Antibody Fv variants against SpoIIID

The target is the sporulation transcriptional regulator SpoIIID: MHDYIKERTIKMGRYVVETRKTVRTIAREFGVSKSTVHKDLTERLPEINPELSEQVKHVLDYHKSIRHLRGGAATKVKYEKDKQSFETEPSL

The starting Fv, numbered sequentially along each chain: VH: QVQLQQSGPRLVRPSQTLSLTCAISGDSVSSASATWSWIRQSPSRGLEWLGRTSYITKWLNDYAVSVKSRITVNPDTSRNQFTLQLNSVTPEDTALYYCARSGGGYVGSAFAYWGQGTLVTVSS VL: QSALTQPASVSGSPGQSITISCTGTSSDIGDGEFVTWYQQHPDKAPKVLLYYGTKRASGVSSRFSGSKSGNTASLTISGLQAEDQADYHCSSITDDGQNVFGGGTKLTVL

This is the structural model for those sequences.
């Protein structure tokens, strides 16, 4: 992997965890496609900085979990249930 | 070592513009690993983040919703500083204003470096 | 009103443990993974204690620890000492990129 792409991927990952912005917003702000953002964060970043990648993954998973909250009560109930299963993550 | 030195007036009249400057030493305002913020503190509202500027591939600014219509944060690479402009101030803007740096050695939005603080009073 | 809720004050005697909570909406605090804790002594800027919810900043005593569960993050100070008397703040990043703070907690060491 070229150093230029590695540096961009790290900068993008740090910005994601610093701002919790969506892939769509990141793509717009960086001037790249949503698929490029997704590839950098989910495919390239794990090979470069696994710890940062894990933090980014939490942001991305959170956005997936809440995008249906605007849709109604049934989706909210599912979200509350899924959140409860995440409450016991080990502290390291 | 990163150090932040604030300057600017301590008394501003209502309806005027509050302007503060944060001079940076030991880092660059355009550092890709750093984000530069303004934060204020008052007895009634506690700590309140106002906005940030950061250089990633270009300058990106984000502002708190409560002040978005009145605030500008400007980087100045030639002087290695960034400024706060808050327009149309009222007495509710009276606070201790800080500049702060996040990023770098801390992941997320942890503010590890703070200026010395500037108490700004908005009063007739 | 602050986006994150902290108790206004807590107290403890030297040697005891105390815990300060920080609670918000799901959009404001999520599961607490982006919470930062600060210590602030009078007339000083805040100092980072913990970041990313539970990670200790460099040079910070192991007496300071963090936990998170649901929409709540917590700071625990064990082996309380006189110099721990200070204000404690939590902060988080919202899901729309805002930084938010708790109202602050005044810790008194008796």
């Amino acid at each position: 992997m070229h150093d230029y792409i590695k540096e961009r991927t790290i900068k993008m990952g740090r910005y994601v965890v610093e701002t919790r912005k969506t892939v769509r917003t990141i793509a717009r702000e960086f001037g790249v496609s949503k698929s490029t953002v997704h590839k950098d964060l989910t495919e390239r970043l794990p090979e470069i900085n696994p710890e940062l990648s894990e933090q980014v993954k939490h942001v991305l998973d959170y956005h997936k979990s809440i995008r249906h909250l605007r849709g109604g009560a049934a989706t909210k109930v599912k979200y509350e249930k899924d959140k409860q299963s995440f409450e016991t993550e080990p502290s390291l | 070592q990163v150090q932040l030195q604030q300057s600017g007036p301590r008394l501003v009249r209502p309806s005027q513009t509050l302007s503060l400057t944060c001079a940076i030493s030991g880092d660059s305002v355009s550092s890709a690993s750093a984000t530069w913020s303004w934060i204020r503190q008052s007895p009634s509202r506690g700590l309140e983040w106002l906005g940030r500027t950061s250089y990633i591939t270009k300058w990106l600014n984000d502002y708190a919703v409560s002040v978005k219509s009145r605030i500008t944060v400007n980087p100045d690479t030639s002087r290695n500083q960034f400024t706060l402009q808050l327009n149309s101030v009222t007495p509710e803007d009276t606070a201790l204003y800080y500049c702060a740096r996040s990023g770098g050695g801390y992941v997320g939005s942890a503010f590890a470096y703070w200026g010395q603080g500037t108490l700004v009073t908005v009063s007739s | 009103q602050s986006a994150l809720t902290q108790p206004a004050s807590v107290s403890g005697s030297p040697g005891q443990s105390i815990t300060i909570s920080c609670t918000g909406t799901s959009s404001d605090i999520g599961d607490g993974e982006f919470v930062t804790w600060y210590q602030q002594h009078p007339d000083k800027a805040p100092k980072v204690l913990l970041y990313y919810g539970t990670k200790r900043a460099s040079g910070v005593s192991s007496r300071f620890s963090g936990s998170k569960s649901g929409n709540t993050a917590s700071l625990t100070i064990s082996g309380l000492q006189a110099e721990d008397q200070a204000d404690y703040h939590c902060s988080s990043i919202t899901d729309d990129g805002q930084n938010v703070f708790g109202g602050g907690t005044k810790l008194t060491v008796l």

Nothing here is measured experimentally; both the structures and the effects on binding are computational predictions.

Step 1 is heavy A32->S in CDR-H1, where the alanine rests against target K11. The mutation is predicted to boost affinity. Serine keeps the same contact, so the contacts do not explain the gain. This variant becomes the parent sequence, the best so far and the base for further changes.

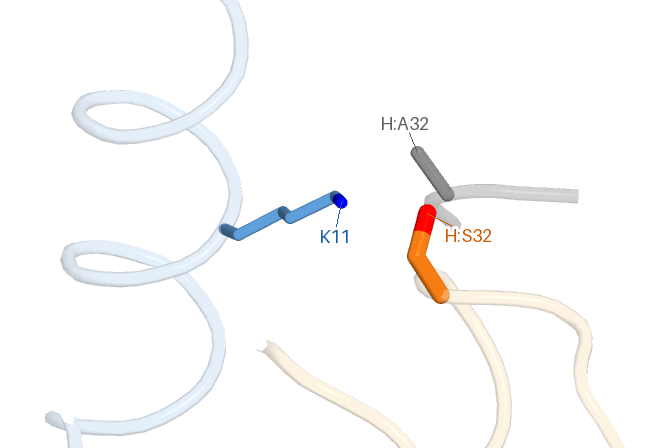
Heavy A32->S beside target K11, with the old side chain gray, the new one orange and the target blue. These views use one predicted model apiece and draw its polar contacts as dashes; the text counts only contacts that most of the models share.

Step 2 is light F34->Y/Y52->D/K55->E. F34 in CDR-L1 lies against target V17, R20 and V59; in CDR-L2, Y52 touches target Q55 and K55 forms a salt bridge with target E51. Introducing these changes is expected to lower binding sharply, and they are dropped. No reliable pose emerges. Two new acids near target E51 may replace attraction with repulsion.

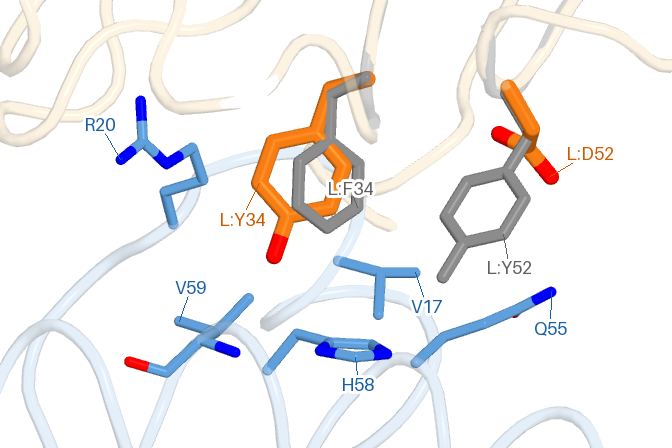
Light F34->Y/Y52->D laid onto the earlier pose, with target V17, R20, Q55 and V59.

Step 3 is heavy S32->W/I56->V/K58->D. S32 touches target K11; in CDR-H2, I56 meets target K11, Y15 and F30, and K58 grazes target E29. After these changes, the binder shows a large predicted loss in affinity, so the parent sequence stays. The variant cannot be placed with confidence. A bulky tryptophan, reduced hydrophobic packing and an acid near target E29 could each contribute.

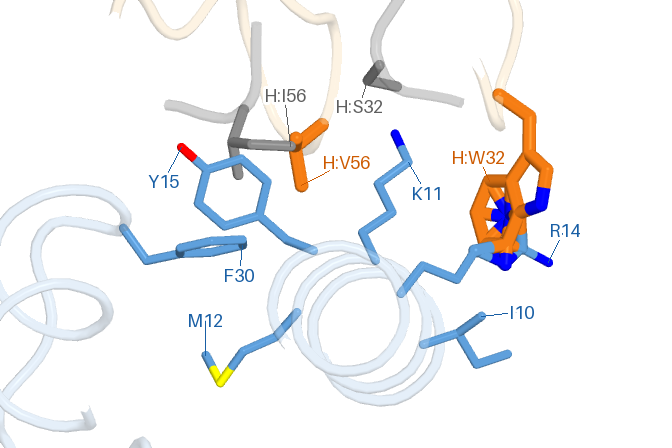
Heavy S32->W/I56->V with target K11, R14, Y15 and F30.

Step 4 is heavy L60->I in CDR-H2, where leucine contacts target Y15 and E29. The computed binding verdict is neutral, and the change is not kept. Isoleucine retains only target E29, and hydrogen bonds from heavy D62 to target Y15 and light G97 to target T19 disappear, apparently at little cost.

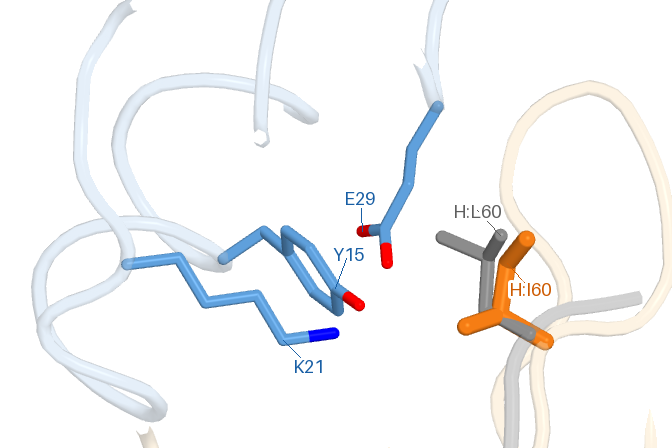
Heavy L60->I with target Y15, K21 and E29.

Step 5 is heavy S109->L/light Y52->Q. The CDR-H3 serine skims target E18, and the tyrosine leans on target Q55. The binder with this pair is a much weaker predicted hit than the parent sequence, which stands. Leucine now presses against target E18 and glutamine still meets target Q55. Crowding a charged group with a nonpolar one, or losing the aromatic ring, may be responsible.

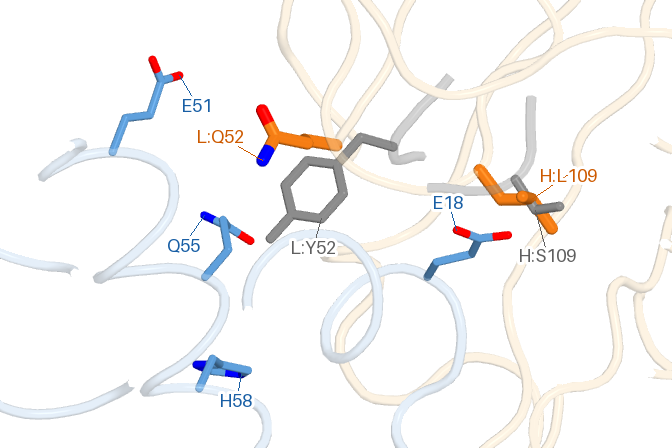
Heavy S109->L/light Y52->Q with target E18, E51, Q55 and H58.

Step 6 is heavy S54->I/heavy L60->I/light F34->Y. S54 in CDR-H2 hardly reaches target Y15, L60 touches target Y15 and E29, and F34 covers target V17, R20 and V59. By prediction, the mutant should bind more avidly than the parent sequence, which it replaces. Heavy I54 packs against target Y15, heavy I60 meets target E29 and F30, and light Y34 keeps target R20 and V59. Heavy D62 loses its hydrogen bond to target Y15. Hydrophobic cover of that ring by heavy I54 is a plausible reason for the gain, though it is not tested alone.

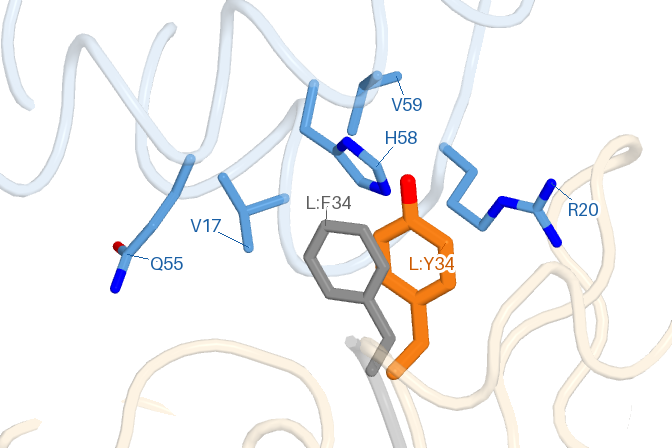
Light F34->Y with target V17, R20 and V59.

Step 7 is light S27->G/I93->F. Both residues make backbone hydrogen bonds to target R20, S27 from CDR-L1 and I93 from CDR-L3, and I93 also lies along target E18, T19 and R20. The double mutation severely compromises modelled affinity and is discarded. Its pose is uncertain; phenylalanine may be too large, or glycine may loosen its loop.

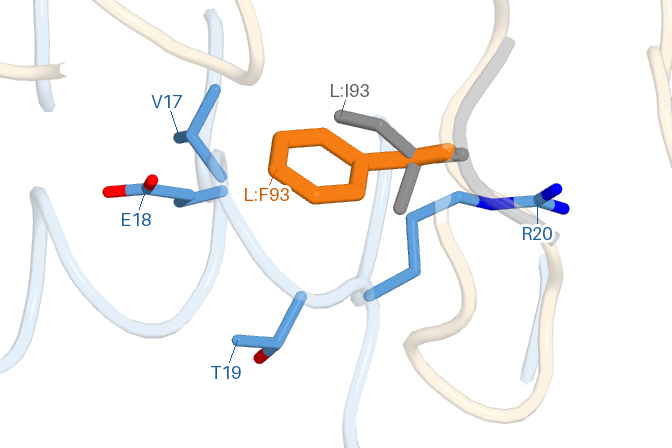
Light I93->F laid onto the earlier pose, with target V17 to R20.

Step 8 is heavy V107->E in CDR-H3, where valine sits against target V17 and Q55. Introducing it is predicted to lower binding, so valine stays. Glutamate finds no stable partner. Heavy S109 gains packing with target E18, but CDR-H2 loses some with target K11 and F30. A charge probably suits the nonpolar surface of target V17 poorly.

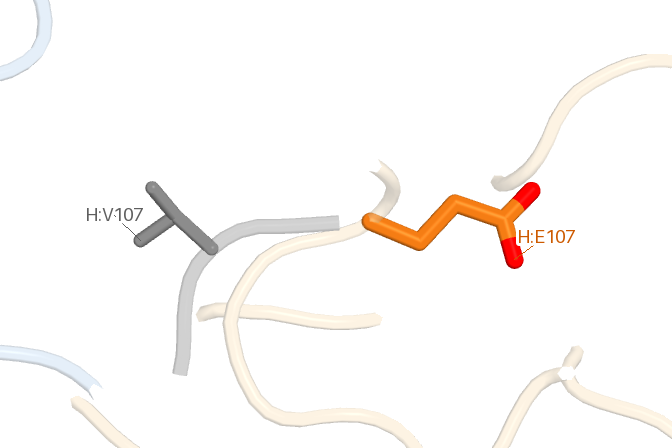
Heavy V107->E, with the old binder laid onto the new pose and no target residue near enough to draw.

Step 9 is heavy S109->G, at the serine that brushes target E18. After this change, the binder shows predicted parity with the parent sequence, which is retained. The glycine backbone hydrogen-bonds to target E18 while heavy T35 stops doing so, and the two effects may cancel.

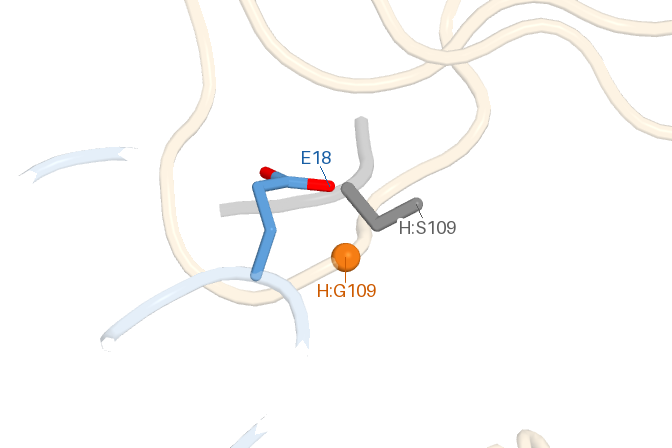
Heavy S109->G with target E18.

Step 10 is heavy S32->G/light I93->L. The serine contacts target K11, and the isoleucine target E18, T19 and R20. For this pair, the modelled binding verdict is neutral, and neither change is carried forward. Leucine preserves the isoleucine's contacts, while glycine scarcely reaches target K11. Hydrogen bonds to target E18 and R20 switch partners, which may leave the balance even.

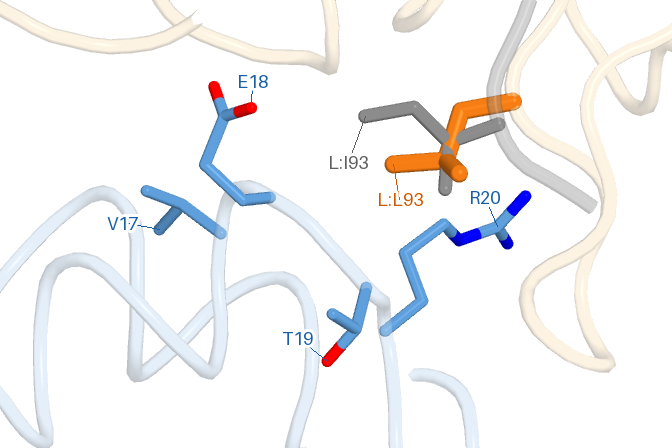
Light I93->L with target V17 to R20.

Step 11 is heavy T35->H/heavy I60->L/light T94->Y. T35 in CDR-H1 hydrogen-bonds to target E18, I60 touches target E29 and F30, and T94 in CDR-L3 grazes target T19 and R20. This binder is a weaker predicted hit than the parent sequence and is set aside. Histidine meets target Y15 and E18 without the hydrogen bond, leucine adds target Y15, and tyrosine remains peripheral. The pose shifts, and light D95 loses its hydrogen bond to target Y62. The lost polar contacts may outweigh the added ones.

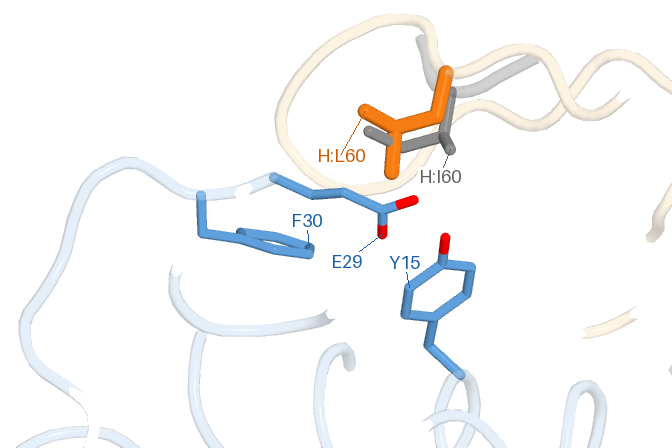
Heavy I60->L with target Y15, E29 and F30, the old binder laid onto the new pose.

Step 12 is light D28->W in CDR-L1, where aspartate only just reaches target R20. The mutant is expected to bind less avidly than the parent sequence and is not kept. Tryptophan makes no lasting contact, the pose moves, and light I93 leaves target E18. The acid may offer an attraction to target R20 that bulk cannot replace.

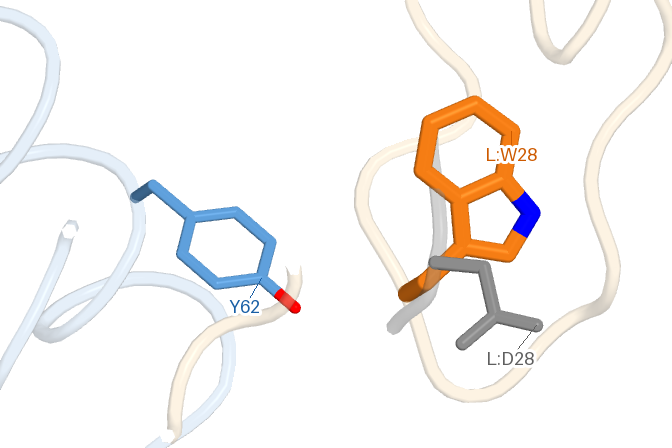
Light D28->W with target Y62, the old binder laid onto the new pose.

Step 13 is light Y34->F/I93->L. The tyrosine touches target R20 and V59, and the isoleucine target E18, T19 and R20. The double mutation boosts predicted affinity and becomes the parent sequence. In a shifted pose, phenylalanine regains target V17, leucine keeps the isoleucine's contacts, and heavy G108 forms a backbone-to-backbone hydrogen bond with target V17. CDR-H2 contacts rearrange around target E29 and F30. Removing the hydroxyl may improve the fit against the target valines, although the two changes could act together.

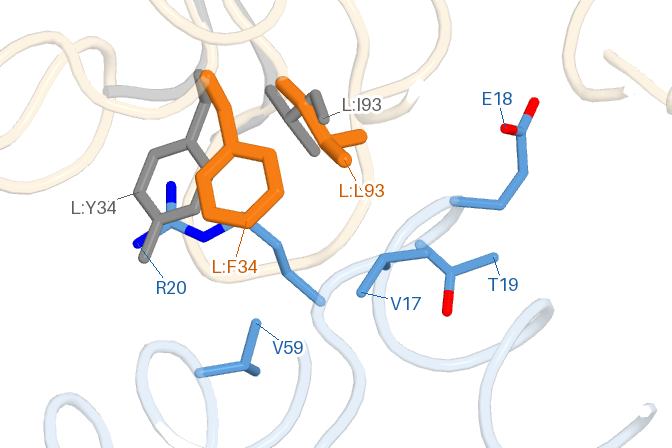
Light Y34->F/I93->L with target V17 to R20 and V59, the old binder laid onto the new pose.

Step 14 is heavy G108->V, at the CDR-H3 glycine bonded to the backbone of target V17. Introducing it is predicted to lower binding greatly, so glycine remains. No dependable pose results. A branched side chain probably blocks the close approach of the two backbones.

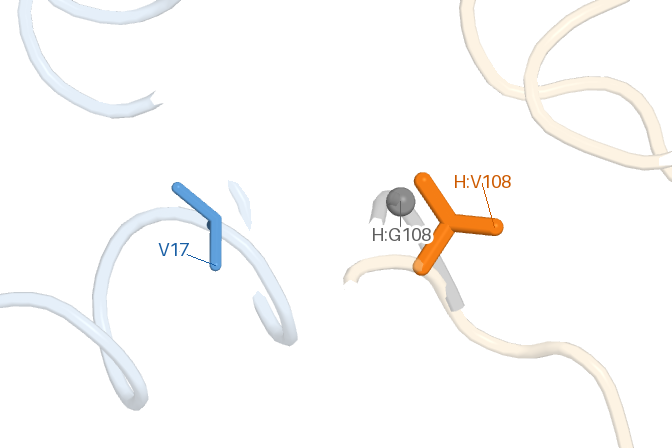
Heavy G108->V with target V17.

Step 15 is heavy S32->G/light F34->Y/light D95->Y. S32 now brushes target K11 and R14, F34 covers target V17, R20 and V59, and D95 in CDR-L3 touches and hydrogen-bonds to target Y62. After these changes, the binder shows a large loss in computed affinity, and the parent sequence stands. In an altered pose, light Y95 spreads over target Y62, H63, I66 and R70 without the hydrogen bond. Heavy G32 grazes target K11, light Y34 lets go of target V17, and heavy T35 loses target E18. The wider contact seemingly cannot repay these losses.

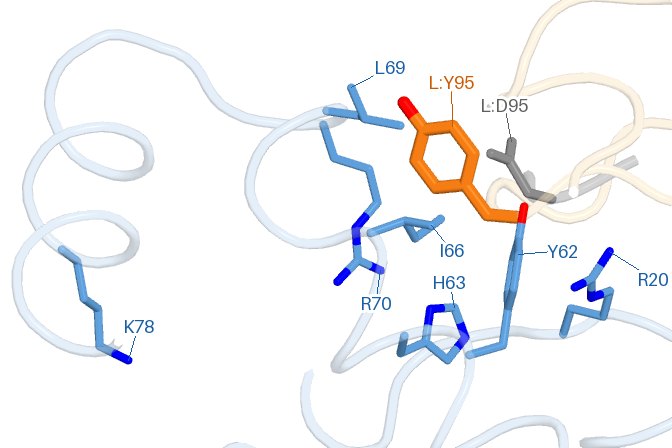
Light D95->Y with target Y62, H63, I66 and R70.

The best design overall comes from step 13. It carries heavy A32->S/S54->I/L60->I and light I93->L, has a confidently modelled interface, and is predicted to bind far better than the start.

Its sequence: VH: QVQLQQSGPRLVRPSQTLSLTCAISGDSVSSSSATWSWIRQSPSRGLEWLGRTIYITKWINDYAVSVKSRITVNPDTSRNQFTLQLNSVTPEDTALYYCARSGGGYVGSAFAYWGQGTLVTVSS VL: QSALTQPASVSGSPGQSITISCTGTSSDIGDGEFVTWYQQHPDKAPKVLLYYGTKRASGVSSRFSGSKSGNTASLTISGLQAEDQADYHCSSLTDDGQNVFGGGTKLTVL

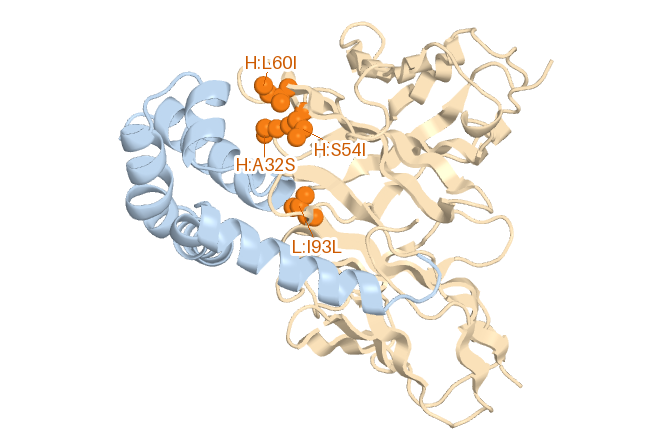
The whole final complex, target pale blue and binder pale orange, with side chains that differ from the start as orange spheres.

The predictions favor a close fit around target V17 to R20: valine at heavy 107, glycine at heavy 108, a small residue at heavy 109, phenylalanine at light 34 and an aliphatic residue such as leucine at light 93, with the hydroxyls of heavy T35 and S102 bonding to target E18. They also favor isoleucines at heavy 54 and 56 over target Y15 and serine rather than alanine at heavy 32, while heavy 60 accepts leucine or isoleucine. The best model keeps light Y52 on target Q55, hydrogen bonds from light E33 and D95 to target H58 and Y62, and salt bridges from heavy D62 and light K55 to target K21 and E51.

The clearest things to avoid, each predicted to weaken binding alone, are valine at heavy 108, glutamate at heavy 107 and tryptophan at light 28. Acids near target E29 or E51, leucine at heavy 109 and aromatics at heavy 32, light 93 or light 95 also look unfavorable, though they are tested only alongside other changes.